The target is the heterocyst frequency control protein PatD, from Cyanobacteriota.

Target sequence: MTFTATVDALHAYTQQLAQFQGDLGQADILQQAKELQRFFNQTLWPNINQLELSQNQPQWRSAITEMHRHMRLLAVEVNFIQSARQSRTYQQRLGQISHRLEQLQGFTQVLITLCAQ

Starting minibinder: MTEEERREKRERIEKHIREARQLVVELREGAIRMREVADGGGDEGVDRYLRSLARSNEAYAITLKEILEEAEEEKAEL

Predicted starting complex, target first:
């Protein structure tokens, strides 16, 4: 895994997060989550988990750990919205998924910032 | 819905409930770790992000408990 491959994966993940958030409520949420999870597991995580920085390694390790946790949380939220029977509950859970995607973008920005140092 | 379909749905909900309960604990532990890392120095902008994300983790632990209560009710209806 190389530094350049890691930066490219972070930018691709950022674009996928933004696309998912922009299409939320208009596209198949379960399918979008599966595609995001596949990219995370197969491309992003192998790169970010193996990269070692000479500076700010604790910040790096903390951010990738939380990003992984938030991907698990996204999966839970996506499954719970599938069972929503009331419009209010559905909209509430949709808002949670949207905020989750924003949080993942925040972790991703931390990683990109650290890569630029 | 058949009895087998009902059983399978109940099992899926139970699995997600177990996962969410574990995540409640982990979110709180992660918030503590993020604050410790931010207190240890480094890029100030990154540390500010980590502290904001730690607060978000703590808020979601509460929200996730509420979602869990709703999921338990749905399971009970099956």
């Amino acid at each position: 895994m190389t530094f350049t491959a890691t930066v490219d994966a972070l930018h691709a993940y950022t674009q996928q997060l933004a696309q998912f958030q922009g299409d939320l409520g208009q596209a198949d949420i379960l399918q979008q989550a599966k595609e995001l999870q596949r990219f995370f597991n197969q491309t992003l995580w192998p790169n970010i988990n193996q990269l070692e920085l000479s500076q700010n390694q604790p910040q790096w390790r903390s951010a990738i750990t939380e990003m992984h946790r938030h991907m698990r949380l996204l999966a839970v939220e996506v499954n719970f919205i599938q069972s929503a029977r009331q419009s209010r509950t559905y909209q509430q859970r949709l808002g949670q998924i949207s905020h989750r995607l924003e949080q993942l973008q925040g972790f991703t920005q931390v990683l990109i910032t650290l890569c630029a140092q | 819905m058949t009895e087998e379909e009902r059983r399978e749905k109940r099992e899926r909900i139970e699995k997600h409930i177990r996962e969410a309960r574990q995540l409640v604990v982990e979110l709180r532990e992660g918030a503590i770790r993020m604050r410790e890392v931010a207190d240890g120095g480094g890029d100030e902008g990154v540390d500010r992000y980590l502290r904001s994300l730690a607060r978000s983790n703590e808020a979601y632990a509460i929200t996730l408990k509420e979602i869990l209560e709703e999921a338990e009710e749905e399971k009970a209806e099956l």

Every structure and binding effect described here was computed by a structure prediction model, so each is a presumably sensible guess and none is a measurement.

## Mutant 1: V46I

V46I ranked about level with the starting sequence, which remained the working design. On the binder's second helix, Val46 rested against the target's Gln59, Thr113 and Leu114. Isoleucine, one carbon larger, touched the same residues and apparently had little to add.

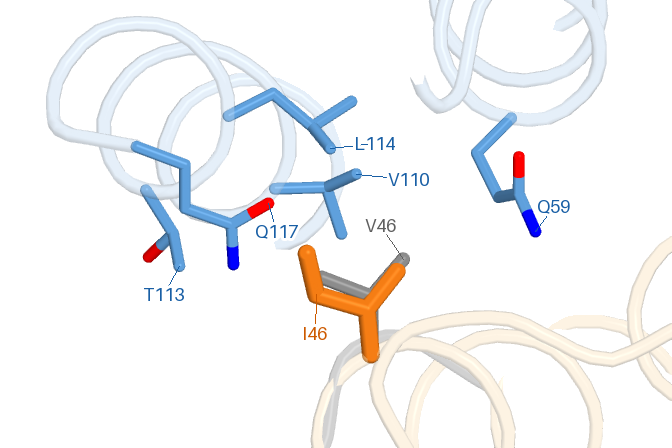
V46I near Gln59, Thr113 and Leu114, with the old side chain in gray, the new one in orange and target residues in blue. These views use one predicted model apiece and draw its polar contacts as dashes; a bond that most other predictions lack is treated as absent in the text.

## Mutant 2: E26V

E26V scored far below the working design. Glu26, on the binder's first helix, had formed salt bridges with the target's Arg69 and Arg72. Valine still touched Arg69 but could pair with neither positive charge, which probably explains the drop. More distant contacts also went, including binder His16's hydrogen bond to target Asn79 and binder Glu70's salt bridge to target Arg93.

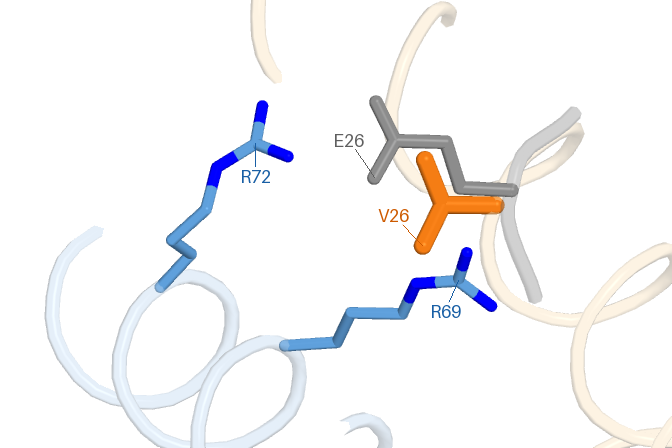
E26V beside the target's Arg69 and Arg72.

## Mutant 3: V46Y

V46Y was predicted to diminish binding sharply. Of valine's partners on the target, tyrosine kept only Gln59. Binder Val37 also came away from target Pro58 and Gln59, and binder Asp43 lost its hydrogen bond to target Gln117. The ring was probably too bulky for a site that had accepted isoleucine.

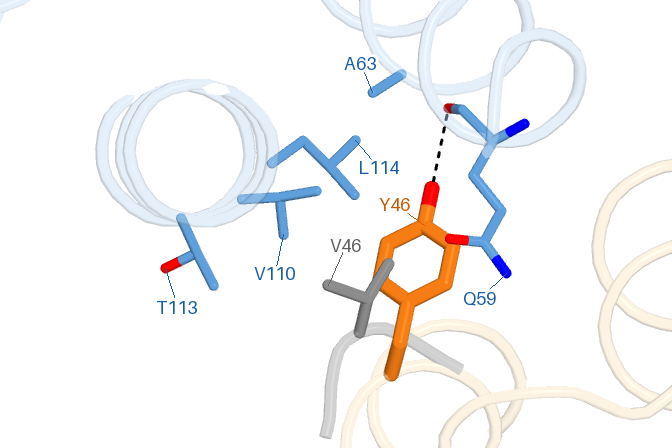
V46Y among target residues Gln59, Ala63, Thr113 and Leu114.

## Mutant 4: L23Q

L23Q came out far behind. On the binder's first helix, Leu23 had lain against the target's Arg72 and Leu73, whereas glutamine reached only Leu73. The same distant polar contacts broke as with E26V. An amide likely made a poor match for a surface formed by leucine and the hydrocarbon stem of arginine.

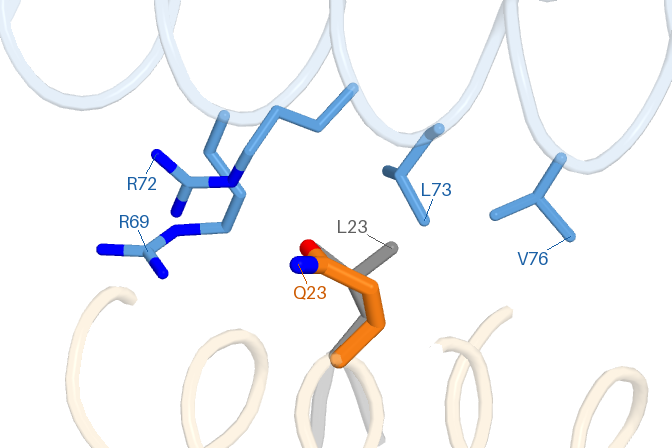
L23Q facing the target's Arg72 and Leu73.

## Mutant 5: I67T

I67T ranked higher and became the working design. Ile67, on the binder's second helix, had leaned on the target's Phe80. Threonine preserved that contact and added a hydrogen bond to target Gln96, so its mix of methyl and hydroxyl seemed to suit the edge of a hydrophobic patch. Elsewhere, binder Ile17 reached Phe80, while binder Glu19 and Glu74 gained salt bridges to target Arg72 and Arg93, respectively.

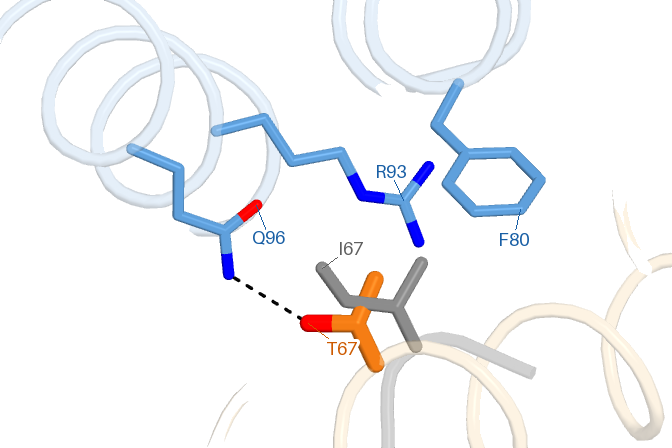
I67T with target residues Phe80, Arg93 and Gln96.

## Mutant 6: D47T

D47T made no real difference against the new working design and was set aside. From the binder's second helix, aspartate and threonine both hydrogen-bonded to the target's Gln59, suggesting that this contact did not need a negative charge.

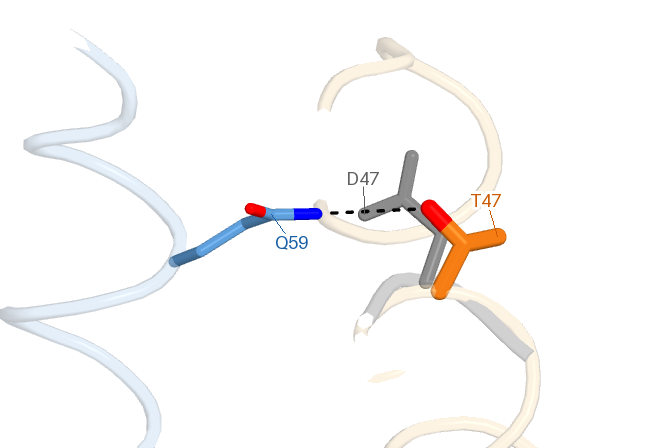
D47T next to the target's Gln59.

## Mutant 7: E74K

E74K ranked lower than the working design. Late in the binder's second helix, Glu74 had made a hydrogen bond to target Ser83 and a salt bridge to target Arg93. Lysine bonded to the backbone of Ser83, but reversing the charge removed the bridge, a likely cause of the decline. The recently gained contacts of binder Ile17 and Glu19 disappeared too.

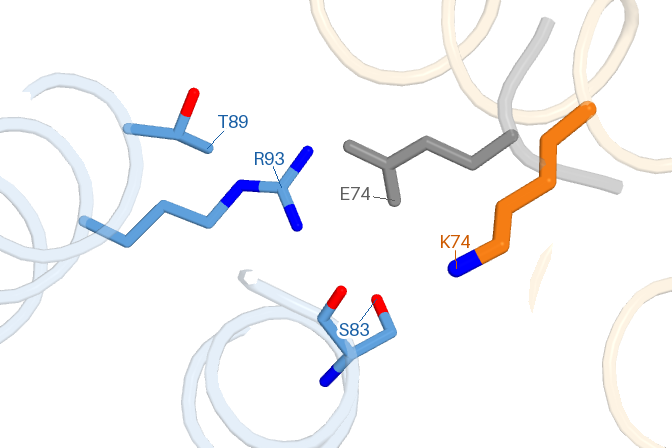
E74K near target residues Ser83, Thr89 and Arg93.

## Mutant 8: A71V

A71V was predicted to boost binding, and it joined I67T in the working design. Ala71, on the binder's second helix, already touched the target's Phe80, and valine offered that ring more hydrophobic surface. Binder Leu68 now met Phe80 as well, while binder His16 reached target Val76 and binder Leu23 reached target Arg69. Together these changes suggested a snugger fit.

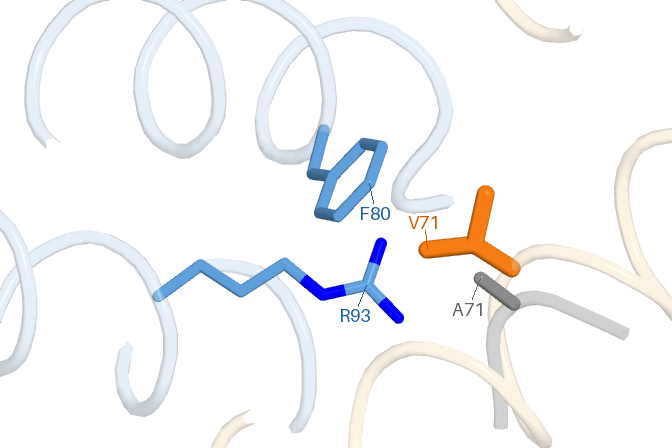
A71V alongside the target's Phe80 and Arg93.

## Mutant 9: L53A

L53A came out ahead and was carried forward with I67T/A71V. Like leucine, alanine contacted the target's Phe107 from the binder's second helix, and binder Tyr49 now reached that ring too. Trimming the side chain may have let the helix settle more comfortably. Other changes were mixed: binder Ala20 gained contact with target Val76, for example, but binder Ser56 lost its hydrogen bond to target Gln103.

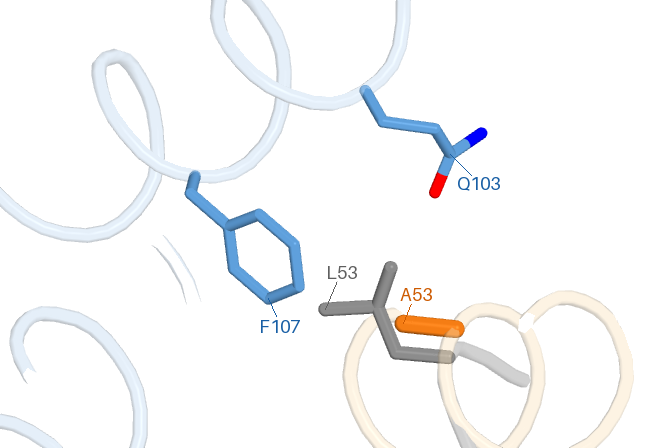
L53A beside target residues Gln103 and Phe107.

## Mutant 10: E77D

E77D scored about the same as the working design and was not kept. The binder's Glu77, at the end of its second helix, had formed a salt bridge with target Arg85. The shorter aspartate only grazed that arginine, so this peripheral pairing seemed to count for little.

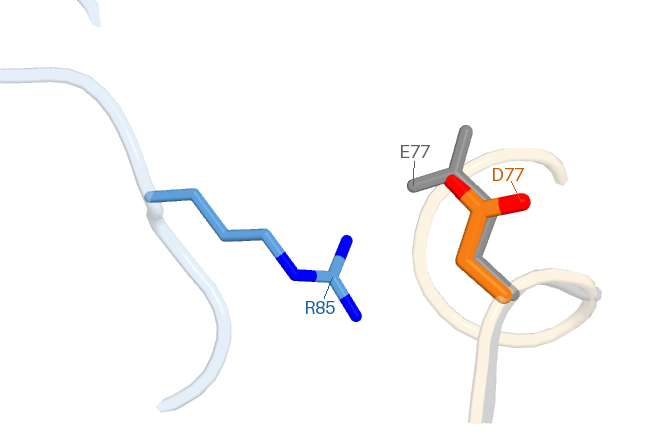
The binder's E77D near the target's Arg85.

## Mutant 11: V46A

V46A left the ranking essentially unchanged, so valine stayed. Alanine retained contact with target Gln59 but gave up Val110 and Leu114. Binder Asp43, in the loop between the helices, picked up Leu114 and a backbone hydrogen bond to target Asn56, perhaps compensating. Position 46 appeared to tolerate a small side chain much better than a large ring.

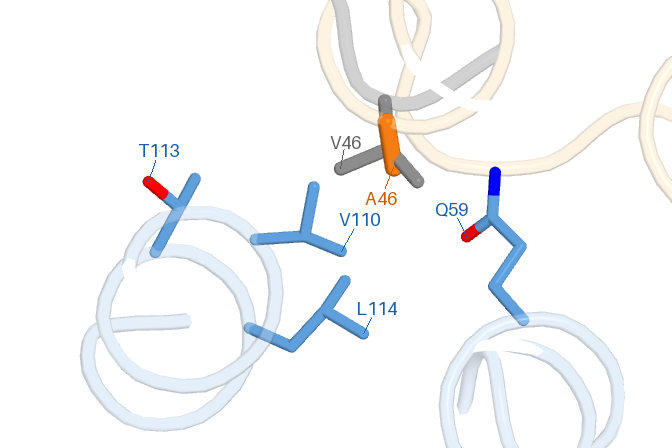
V46A with the target's Gln59, Val110 and Leu114.

## Mutant 12: L78S

L78S finished roughly even with the working design and was dropped. Whether leucine or serine, the binder's last residue hardly reached target Arg85. The neighboring binder Glu77 lost its salt bridge to that arginine, again without apparent cost.

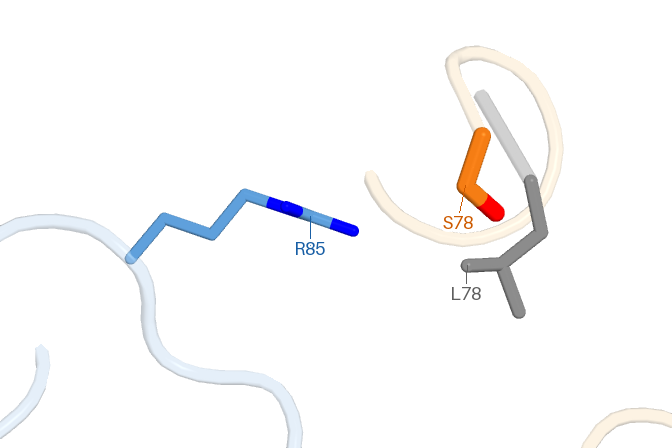
L78S and the target's Arg85.

## Mutant 13: E19Q

E19Q had little effect on predicted binding and was not adopted. Glu19, on the binder's first helix, had paired with target Arg72 and rested on target Val76. Neutral glutamine lost the salt bridge and merely brushed Val76. The bridge may have been dispensable because binder Glu26 also engaged Arg72.

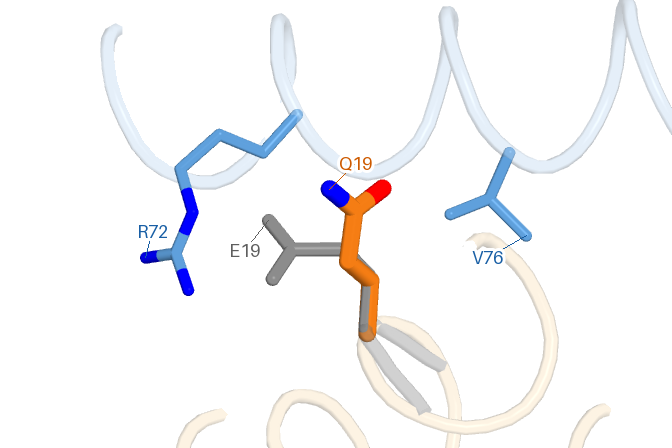
E19Q facing target residues Arg72 and Val76.

## Mutant 14: H16S

H16S ranked alongside the working design without replacing it. From the binder's first helix, His16 had touched the target's Val76, Asn79 and Phe80 and hydrogen-bonded to Asn79. Serine kept both that bond and the Phe80 contact, so the histidine ring seemed unnecessary.

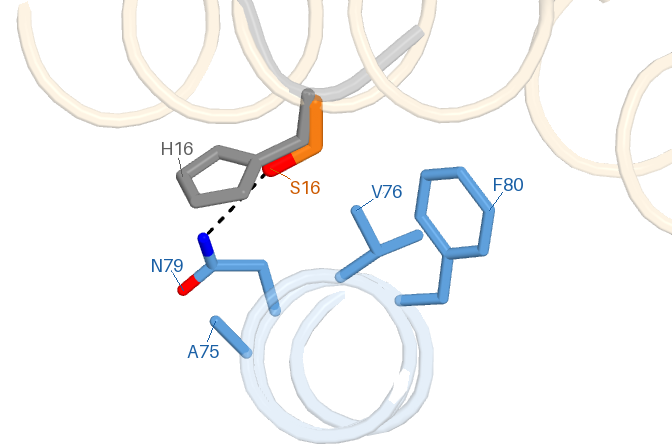
H16S near the target's Val76, Asn79 and Phe80.

## Mutant 15: H16W

H16W also scored about level, leaving histidine in place. Tryptophan lost the hydrogen bond and the contact with target Val76, but lay across the target's Asn79, Phe80 and Gln82. Its broad surface may have offset those losses, or this position may simply have contributed little.

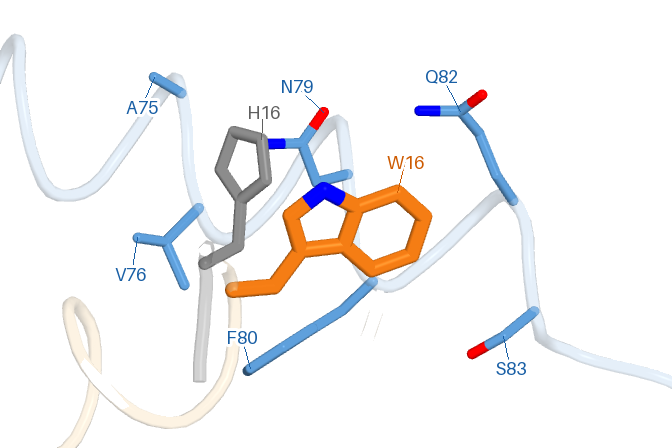
H16W among target residues Asn79, Phe80 and Gln82.

## Mutant 16: L27P

L27P fell behind in the prediction. Leu27, within the binder's first helix, had made a hydrophobic contact with target Leu73, while proline only skimmed target Arg69. Proline also lacks the backbone NH needed for helical hydrogen bonding, so strain in the helix may have added to the lost packing.

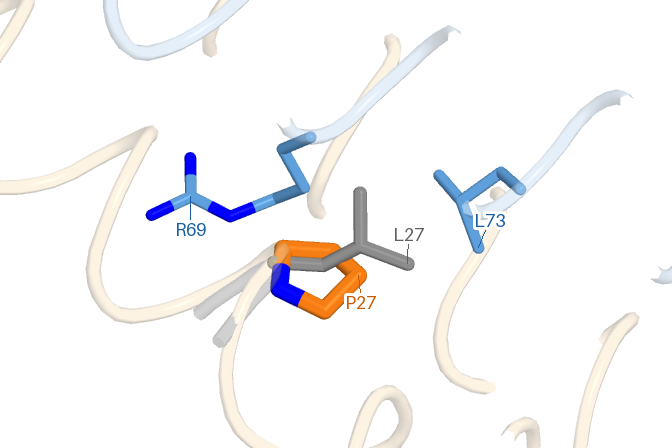
L27P beside the target's Arg69 and Leu73.

## Mutant 17: Y60K

Y60K came out neither ahead nor behind and was not retained. Tyr60, midway along the binder's second helix, had contacted the target's Leu73, Gln96 and Arg100 and hydrogen-bonded to the target's Glu77. Lysine kept Leu73 and formed a salt bridge with that glutamate, but brought its positive charge close to Arg100. Attraction and repulsion may have roughly canceled.

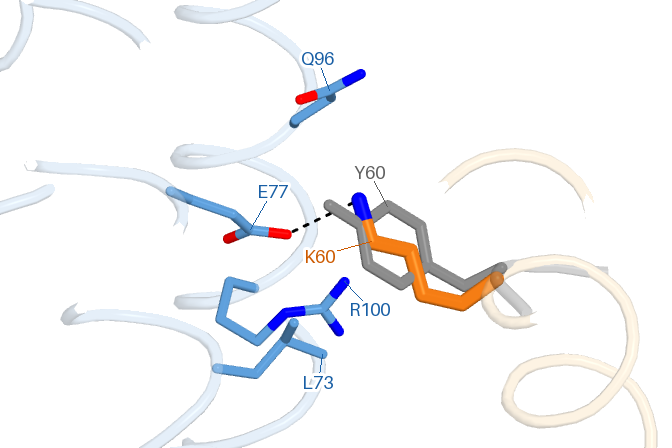
Y60K with target residues Leu73, Glu77 and Arg100.

## Mutant 18: Y60R

Y60R ranked about the same as the working design, which kept its tyrosine. Arginine formed a salt bridge with target Glu77 and a hydrogen bond to target Gln96, while binder Thr67 lost its own bond to Gln96. Like lysine, it sat near the target's positive Arg100, so the new contacts probably came at a price.

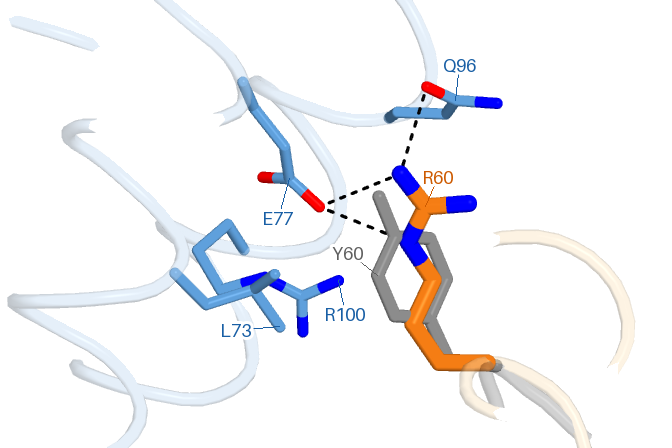
Y60R near the target's Glu77, Gln96 and Arg100.

## What PatD wants from a binder

The best design overall was L53A/I67T/A71V, which ranked far higher than the start and had a confidently predicted interface.

Final sequence: MTEEERREKRERIEKHIREARQLVVELREGAIRMREVADGGGDEGVDRYLRSAARSNEAYAITLKETLEEVEEEKAEL

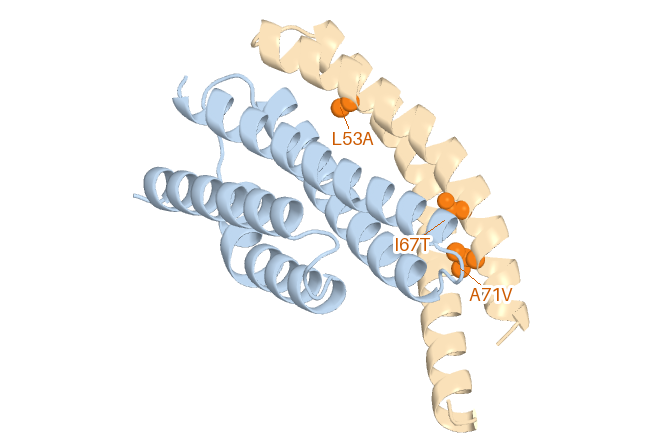
The final complex, with the target in pale blue, the binder in pale orange and the L53A/I67T/A71V side chains as orange spheres.

The predictions favored well-fitted hydrophobic contacts flanked by acidic residues. On the binder's first helix, that meant leucines at 23 and 27 against target Leu73, and Glu26 paired with target Arg69 and Arg72. On the second, it meant a small alanine at 53 against target Phe107, valine at 71 against target Phe80, and threonine at 67 to touch that same ring while bonding to target Gln96. Binder position 74 did better with glutamate than lysine opposite target Arg93.

Binder positions 16, 19, 47, 60, 77 and 78 accepted the substitutions tried without clear benefit, and position 46 accommodated alanine, valine or isoleucine. The predictions weighed most heavily against a bulky ring at 46, a polar amide at 23 and loss of the acid at 26, and they also disfavored proline at 27 and a positive charge at 74.